# Editing a minibinder against a PIN domain protein

The target was a PIN domain protein from Cytophagaceae.

Target sequence: MNLTDVPARYYFDTSIFGGYYDDEFLFETNLIFEKVLSGKIICLYSEIIEEELKKAPSRVTKLFNTLNDNQKEKIHISEEILMLAHEYITEKVVGETSLYDCIHIAAATVHQADALISWNFKHIVNSNRIIGYNHINSQRGLIQITIKSPREIL

Starting binder sequence: MKLKDLSKKERIKYLKREIEDFYKLEDFFSKLAKSSNSERAKSVYEALKKQRKSIQRQEKEELKQ

A model of the two together, with the target as the first chain:
Amino acid sequence: MNLTDVPARYYFDTSIFGGYYDDEFLFETNLIFEKVLSGKIICLYSEIIEEELKKAPSRVTKLFNTLNDNQKEKIHISEEILMLAHEYITEKVVGETSLYDCIHIAAATVHQADALISWNFKHIVNSNRIIGYNHINSQRGLIQITIKSPREIL
Amino acid sequence: MKLKDLSKKERIKYLKREIEDFYKLEDFFSKLAKSSNSERAKSVYEALKKQRKSIQRQEKEELKQ
């Protein structure tokens, strides 16, 4: 089998779905989901974004609901994920701590996503913060998580 | 920017915002545990509660000086 035919497992944080509300991000947001629909990307997502998905415009929820079980993978939050997120907070990786952002990064790391994809440049797609998260990951014997915006993977 | 680099007033503001985020997630997982009869969701709720109580102790210490 050709290894380039294995779909990438990309973790989408809440901000990716918010890209449908913002004209600045809409084009790239659509392109990422076209890759999910074509089977090139598996959409990893956390149960903590389910309330936002219910409130999203109908085009987003309709798109998401048409994805089959081979195109999306739901991550259930675990104690392991919470402990890692807590380490990110207590090691002061973020100045203004966001528990939600730390849980997203921890979930992507524990579930070994090929990348975390986000529009959150302040707290997630931020070079200094990425170095900090991956420093902690290394100390715990975990993977180095790749964190990118949709623009960086298209 | 580290927490110690902030004024006492800013540190208390930060801790209060953290506590609010914990309560929101505790509420989510409490409801999930009940609606789905999920031991995992209950375990996550209890872990969040334990972590929040630690943050609340930090807040109390800041208020005492």

All structures and binding outcomes described here were computed rather than measured.

## Trial 1

In our computational screen, K2R, L25A and F29V together were predicted to weaken binding greatly relative to the starting design, the initial parent sequence. In the binder's first helix, L25 had packed against target I48, L99 and Y100, and F29 against target E47, I48 and I77. Binder K2, in a loop, only grazed target K92. The variant had no reliable pose, perhaps because the smaller side chains left a largely hydrophobic patch uncovered.

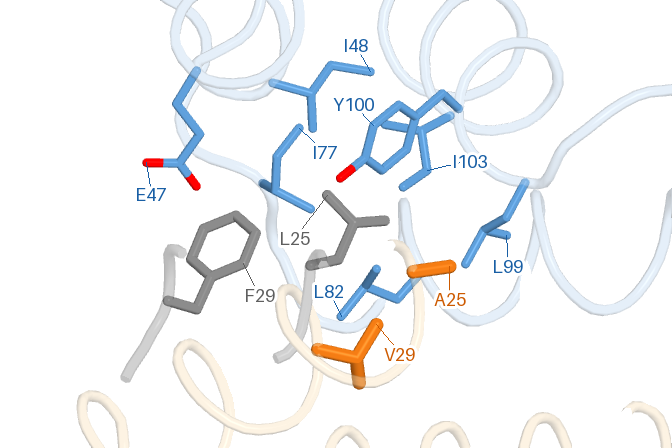
Binder edits L25A and F29V are shown with target I48, I77, L99 and Y100, with old side chains gray, new ones orange and target residues blue. Only one of the repeated predictions is pictured each time, with dashes for its possible hydrogen bonds; a bond that most other predictions lack is treated as absent in the text.

## Trial 2

Y14L, F22V and F29V rendered the binder far less potent at binding the target in the prediction. Binder Y14 had rested on target E96 and T97, and binder F22 on target L99. These edits, along with F29V, replaced aromatic rings on the first helix with smaller aliphatic groups. No convincing pose remained, suggesting that hydrophobicity alone could not substitute for their reach.

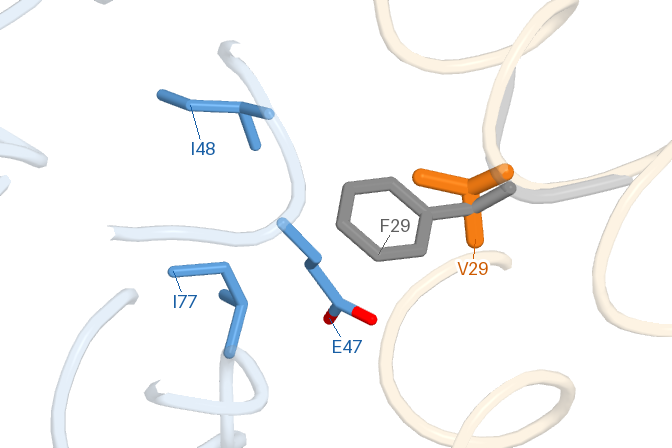
Binder edit F29V is shown with target E47, I48 and I77, the variant laid onto the parent's pose.

## Trial 3

Under D21K, L25V and Q51K, predicted binding was much worse. Binder D21 had lain against target L99 and Y100, and Q51, in the binder's second helix, against target H86. The edits put positive charge at both sites and shortened the side chain at position 25. The variant could not be placed reliably, and no single cause could be identified.

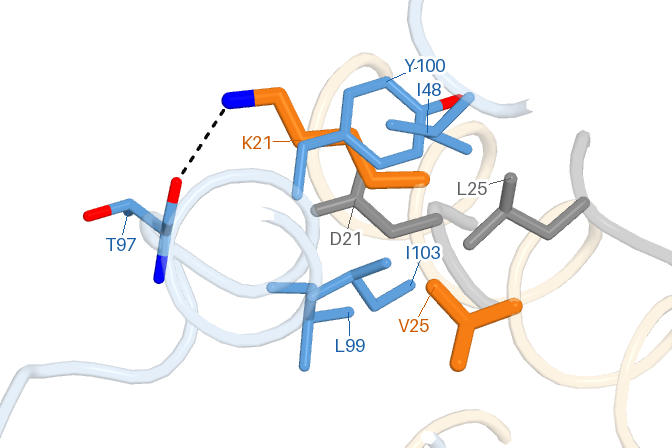
Binder edits L25V and D21K are shown with target I48, T97, L99 and Y100.

## Trial 4

R17Q with F29G was predicted to weaken binding sharply, and no dependable pose emerged. Binder R17 had made no lasting contact with the target, so F29G was the likelier cause. Glycine removed the ring that had covered target I48 and I77, and it also tends to destabilize helices.

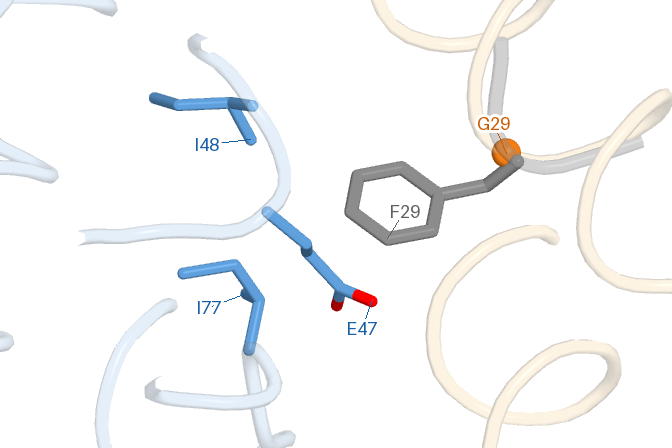
Binder edit F29G is shown with target E47, I48 and I77, the variant laid onto the parent's pose.

## Trial 5

E18K and L25I left the modelled binder far less potent. Binder E18 had only brushed target I89 and T97, whereas binder L25 was well packed. Isoleucine matches leucine in size but branches closer to the backbone, which may have spoiled the fit against target I48, L99 and Y100. With no reliable pose, the charge reversal at position 18 could not be excluded as the cause.

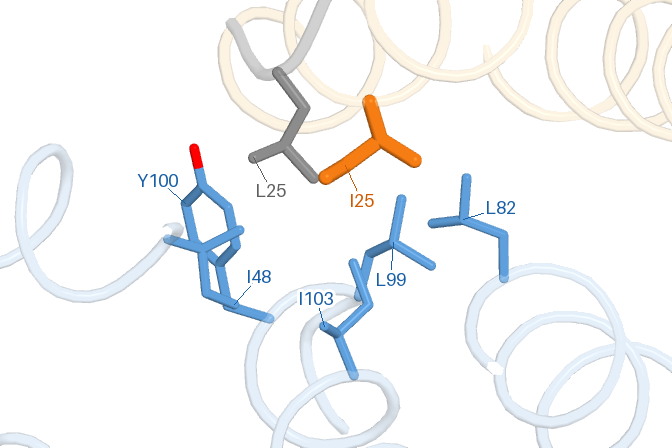
Binder edit L25I is shown with target I48, L99 and Y100.

## Trial 6

Under Y14T and R40E, computed binding was far worse, and the pose became uncertain. R40, in the binder's second helix, had formed a salt bridge with target E47 and hydrogen bonds to target H76 and the backbone of I77. Glutamate could not reproduce this network and would probably repel E47. Y14T also removed the ring beside target E96 and T97.

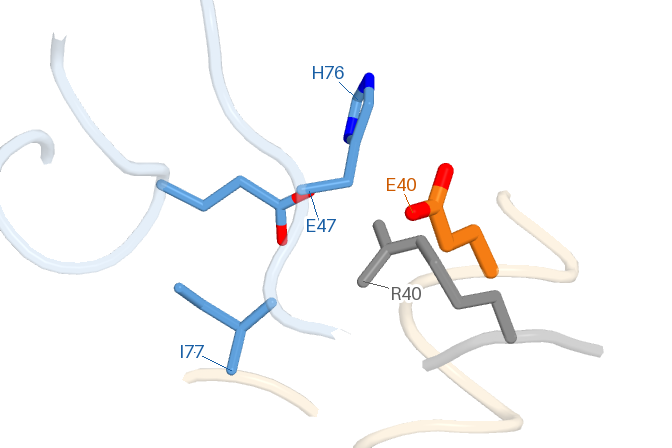
Binder edit R40E is shown with target E47, H76 and I77.

## Trial 7

In the screen, F28V and F29Y were predicted to weaken binding substantially. Binder F28 had packed on target E47 and I48, but valine only grazed target E51. Binder Y29 gained a hydrogen bond to target E47 and stayed against I77, yet no longer packed on I48. Binder Y14 also left target E96. The new bond apparently did not compensate for the lost packing.

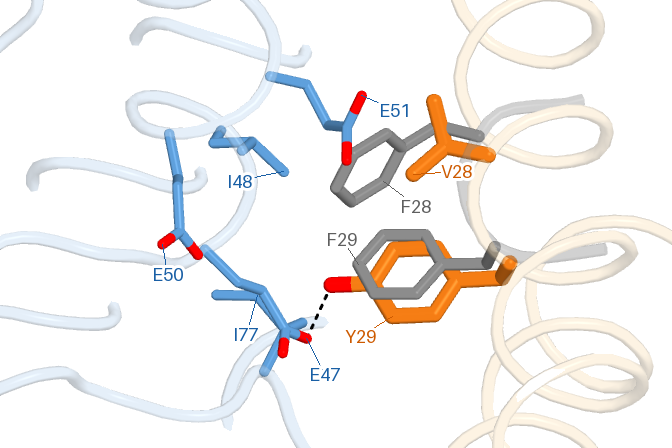
Binder edits F29Y and F28V are shown with target E47, I48, E51 and I77.

## Trial 8

L25A and R40H made the binder much less potent in the model, with no trustworthy pose. Alanine again removed most of the side chain facing target I48, L99 and Y100. Histidine, shorter than arginine and usually neutral, was a poor candidate for a salt bridge with target E47. Either change might have been responsible.

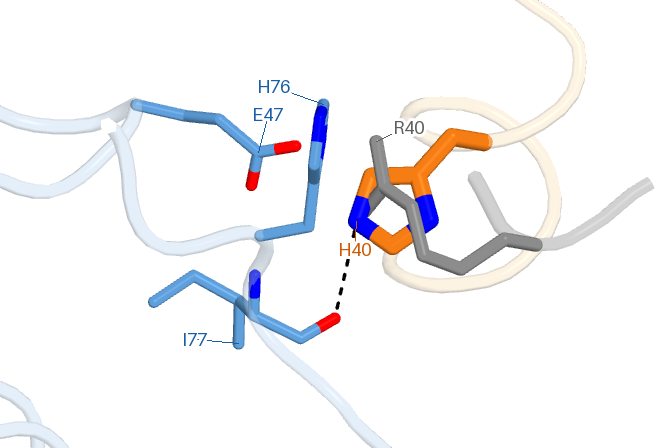
Binder edit R40H is shown with target E47, H76 and I77.

## Trial 9

Under F28Y and V44M, predicted binding was far worse. Binder Y28 hydrogen-bonded to target E50 and the backbone of E47, and packed on E51 instead of I48. In the second helix, V44 had packed on target I77, S78 and L82, and methionine exchanged L82 for E79. Binder F29 also left target I48, and binder S43 lost its hydrogen bond to target E79. New contacts elsewhere, including a hydrogen bond from binder E18 to target H86, apparently did not offset these losses.

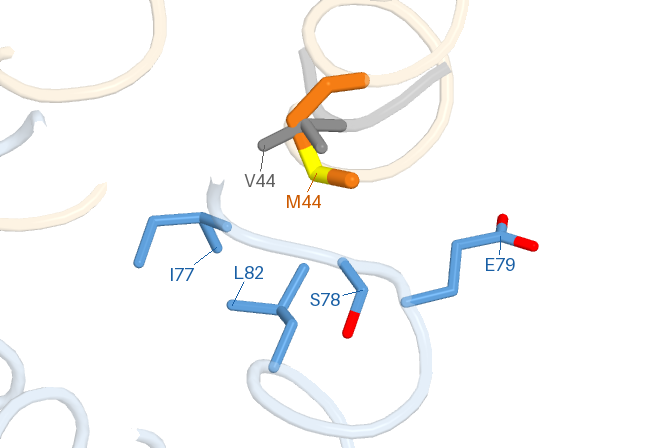
Binder edit V44M is shown with target I77, S78, E79 and L82.

## Trial 10

F22Y with F28M was predicted to weaken binding greatly. The binder adopted a different pose, in which its Y22 had no stable target contact, whereas F22 had packed on target L99. Binder M28 lay against target I48, L82 and I103. Flexible methionine may have favored this rearrangement, but the edits were not tested separately.

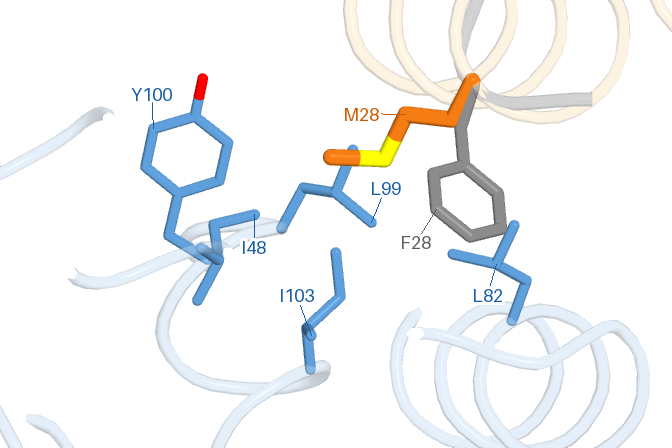
Binder edit F28M is shown with target I48, L82 and I103, the old binder laid onto the new pose.

## Trial 11

K24A and L32Y rendered the binder far less potent in the prediction. Both sites lay in the first helix, at the rim of the interface. Binder K24 had skimmed target Y100, and alanine skimmed E51 and Y100. Binder L32 had brushed target E47, and tyrosine brushed E47 and H76. These faint contacts did not explain so large a loss.

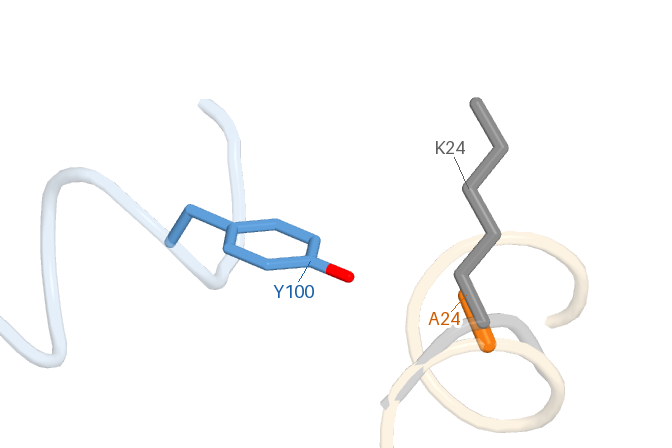
Binder edit K24A is shown with target Y100.

## Trial 12

Under E18P, D21A and F22A, modelled binding was much worse, and no credible pose was found. The alanines trimmed side chains that had packed on target L99 and, for binder D21, target Y100. Proline, lacking a backbone amide hydrogen, may also have distorted the binder's first helix.

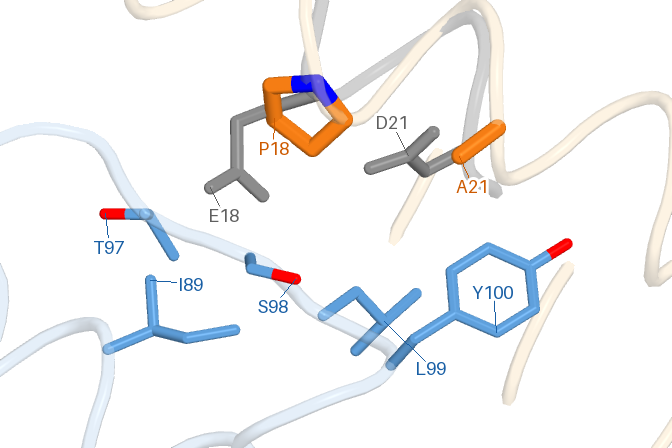
Binder edits D21A and E18P are shown with target I89, T97, L99 and Y100, the variant laid onto the parent's pose.

## Trial 13

In the screen, F22K, F29L and A47N were predicted to weaken binding severely. Lysine put a charge where binder F22 had met hydrophobic target L99, and leucine offered target I48 and I77 less surface than binder F29 had. Binder A47, in the second helix, had been in light contact with target E79 and L82. Without a dependable pose, the contributions remained unresolved.

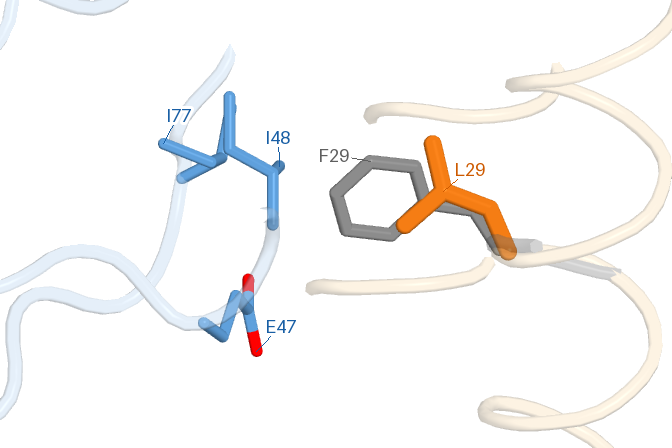
Binder edit F29L is shown with target E47, I48 and I77, the variant laid onto the parent's pose.

## Trial 14

K2Y, L25E and L32R left the modelled binder far less potent, with no settled pose. Binder positions 2 and 32 had made only glancing contacts, so L25E was the main suspect. Burying a carboxylate against target I48, L99 and Y100 would strip it of water without supplying a positive partner.

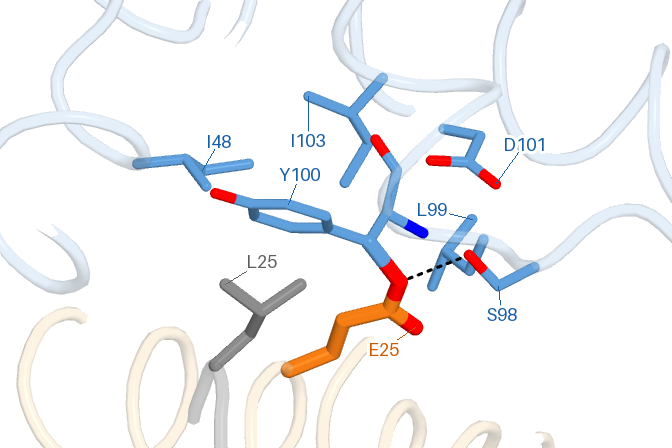
Binder edit L25E is shown with target I48, L99, Y100 and D101.

## Trial 15

Under Y14T and V44Y, computed binding was far worse. The binder took another pose, with its T14 only grazing target V94 instead of packing on E96 and T97. Binder Y44 lay on target M83, away from I77, S78 and L82. As with methionine in trial 9, a larger side chain may have fitted poorly in valine's place.

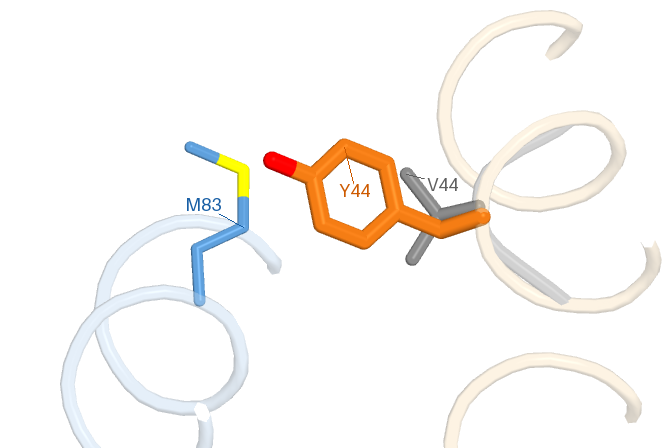
Binder edit V44Y is shown with target M83, the old binder laid onto the new pose.

## Trial 16

E18L, L25M and F29I were predicted to weaken binding markedly. Binder L18 packed more closely on target I89, but binder M25 kept only target I48 and Y100, and binder I29 merely brushed target I77. Binder D21 also left target Y100, and binder R40 lost its hydrogen bond to target H76. Although all the new side chains were hydrophobic, their shapes apparently matched the surface less well overall.

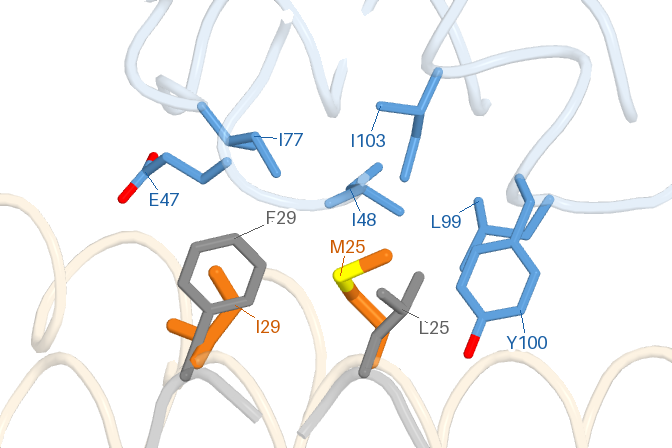
Binder edits L25M and F29I are shown with target E47, I48, I77, L99 and Y100.

## Trial 17

L32K and V44T rendered the binder more potent in the prediction, and this variant became the parent sequence. Binder L32 had only brushed target E47, whereas lysine formed a salt bridge with target E50, despite lying near the like charge of target K74. Threonine, about the size of valine, traded packing on target I77, S78 and L82 for packing and a hydrogen bond with E47. Both edits thus supplied partners for acidic target residues, a plausible source of the gain, though neither was tested alone.

The pose also shifted. Binder L3 gained packing on target T90, and binder E18 packed on and hydrogen-bonded to target H86. Meanwhile, binder Y14, L25 and F28 lost their packing on target E96, L99 and E47, respectively.

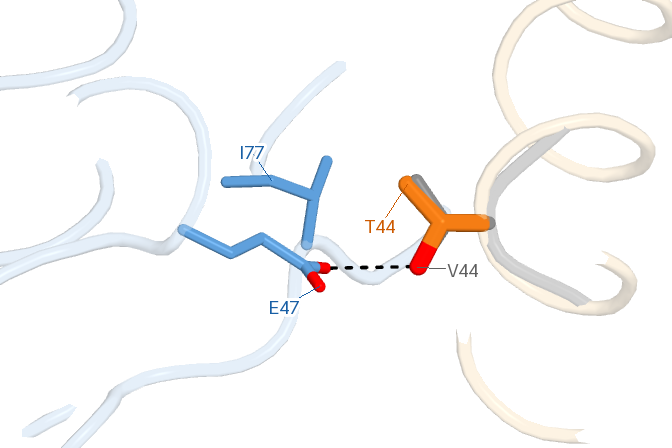
Binder edit V44T is shown with target E47 and I77, the old binder laid onto the new pose.

## Trial 18

Under K2R, F22Y and K42Y, predicted binding was better, and all three edits were carried into the parent sequence. Binder R2 packed on target E91, and binder Y22 on target L82 and L99, just as their predecessors had. Position 42, in the binder's second helix, had no persistent target contact before or after. Binder L3 gained packing on target V93, but the contacts otherwise did little to explain the improvement. K2R and F22Y had appeared in the unfavorable variants of trials 1 and 10, so an edit could not be judged apart from its companions and parent.

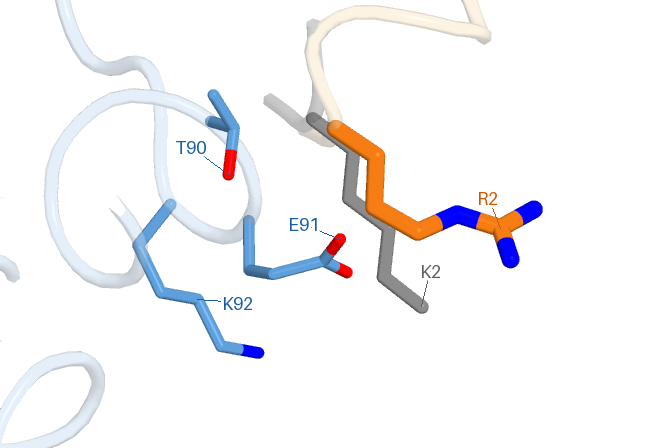
Binder edit K2R is shown with target T90, E91 and K92.

## Trial 19

In the screen, D21E, K24E and S36E were predicted to weaken binding, and the parent sequence was retained. Binder E21 kept the packing on target L99 and Y100, adding S98 and a hydrogen bond to the L99 backbone. Binder K24 had only grazed target E51 and Y100, whereas glutamate formed a salt bridge with target K55 and a hydrogen bond to Y100. Binder position 36 stayed clear of the target.

Further contacts formed elsewhere, but binder M1, L3 and Y14 all lost their hold on target V93. That loss, or the extra negative charge near an acidic surface, may have outweighed the gains.

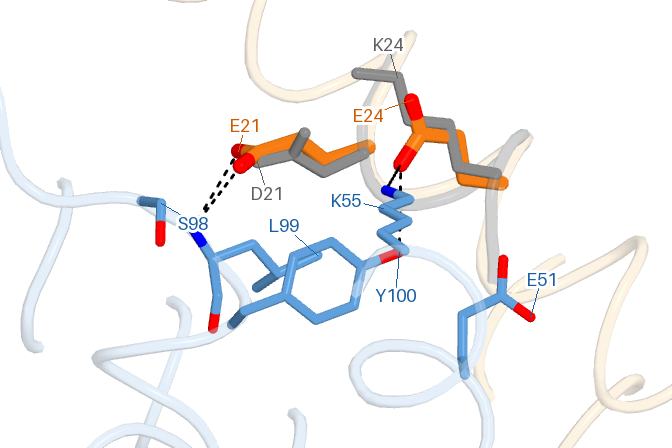
Binder edits D21E and K24E are shown with target E51, K55, S98, L99 and Y100.

## What the predictions favor

The best design came from trial 18 and carried K2R, F22Y, L32K, K42Y and V44T. It was predicted to bind far better than the starting design, with a confidently modelled interface.

Final binder sequence: MRLKDLSKKERIKYLKREIEDYYKLEDFFSKKAKSSNSERAYSTYEALKKQRKSIQRQEKEELKQ

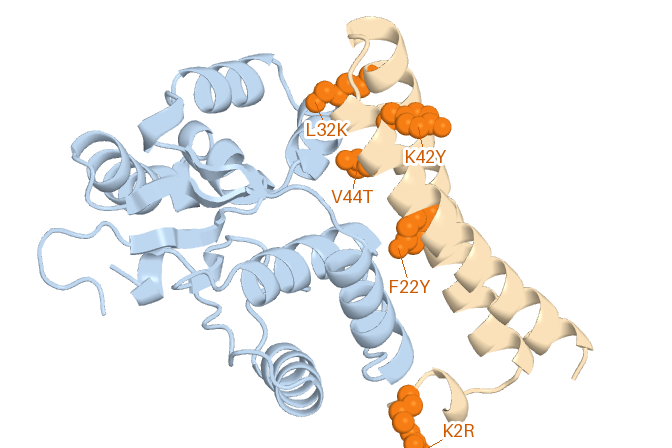
The final complex is shown with the target pale blue, the binder pale orange and the side chains that differ from the start as orange spheres.

The predictions favored large hydrophobic side chains on the binder's first helix: an aromatic ring at position 22 against target L82 and L99, leucine at 25 against I48 and Y100, and phenylalanines at 28 and 29 along the target helix from E47 to K54. Every variant altering position 25, 28 or 29 fared much worse, although each also carried other edits.

Around this core, they favored complementary polar groups. Binder K32 and K50 formed salt bridges with target E50 and E79, and the small hydroxyl-bearing T44 bonded to target E47. Binder R40 bonded to target H76, and binder E18 and Q58 to target H86. Binder M1 and L3 paired through their backbones with target V93 and T90, while binder Y14 packed on V93.

The changes to avoid, on these predictions, were shrinking, reshaping or charging the core side chains, putting glycine or proline in the first helix, replacing R40, enlarging position 44, and gaining polar contacts at the expense of packing on target I48 or V93.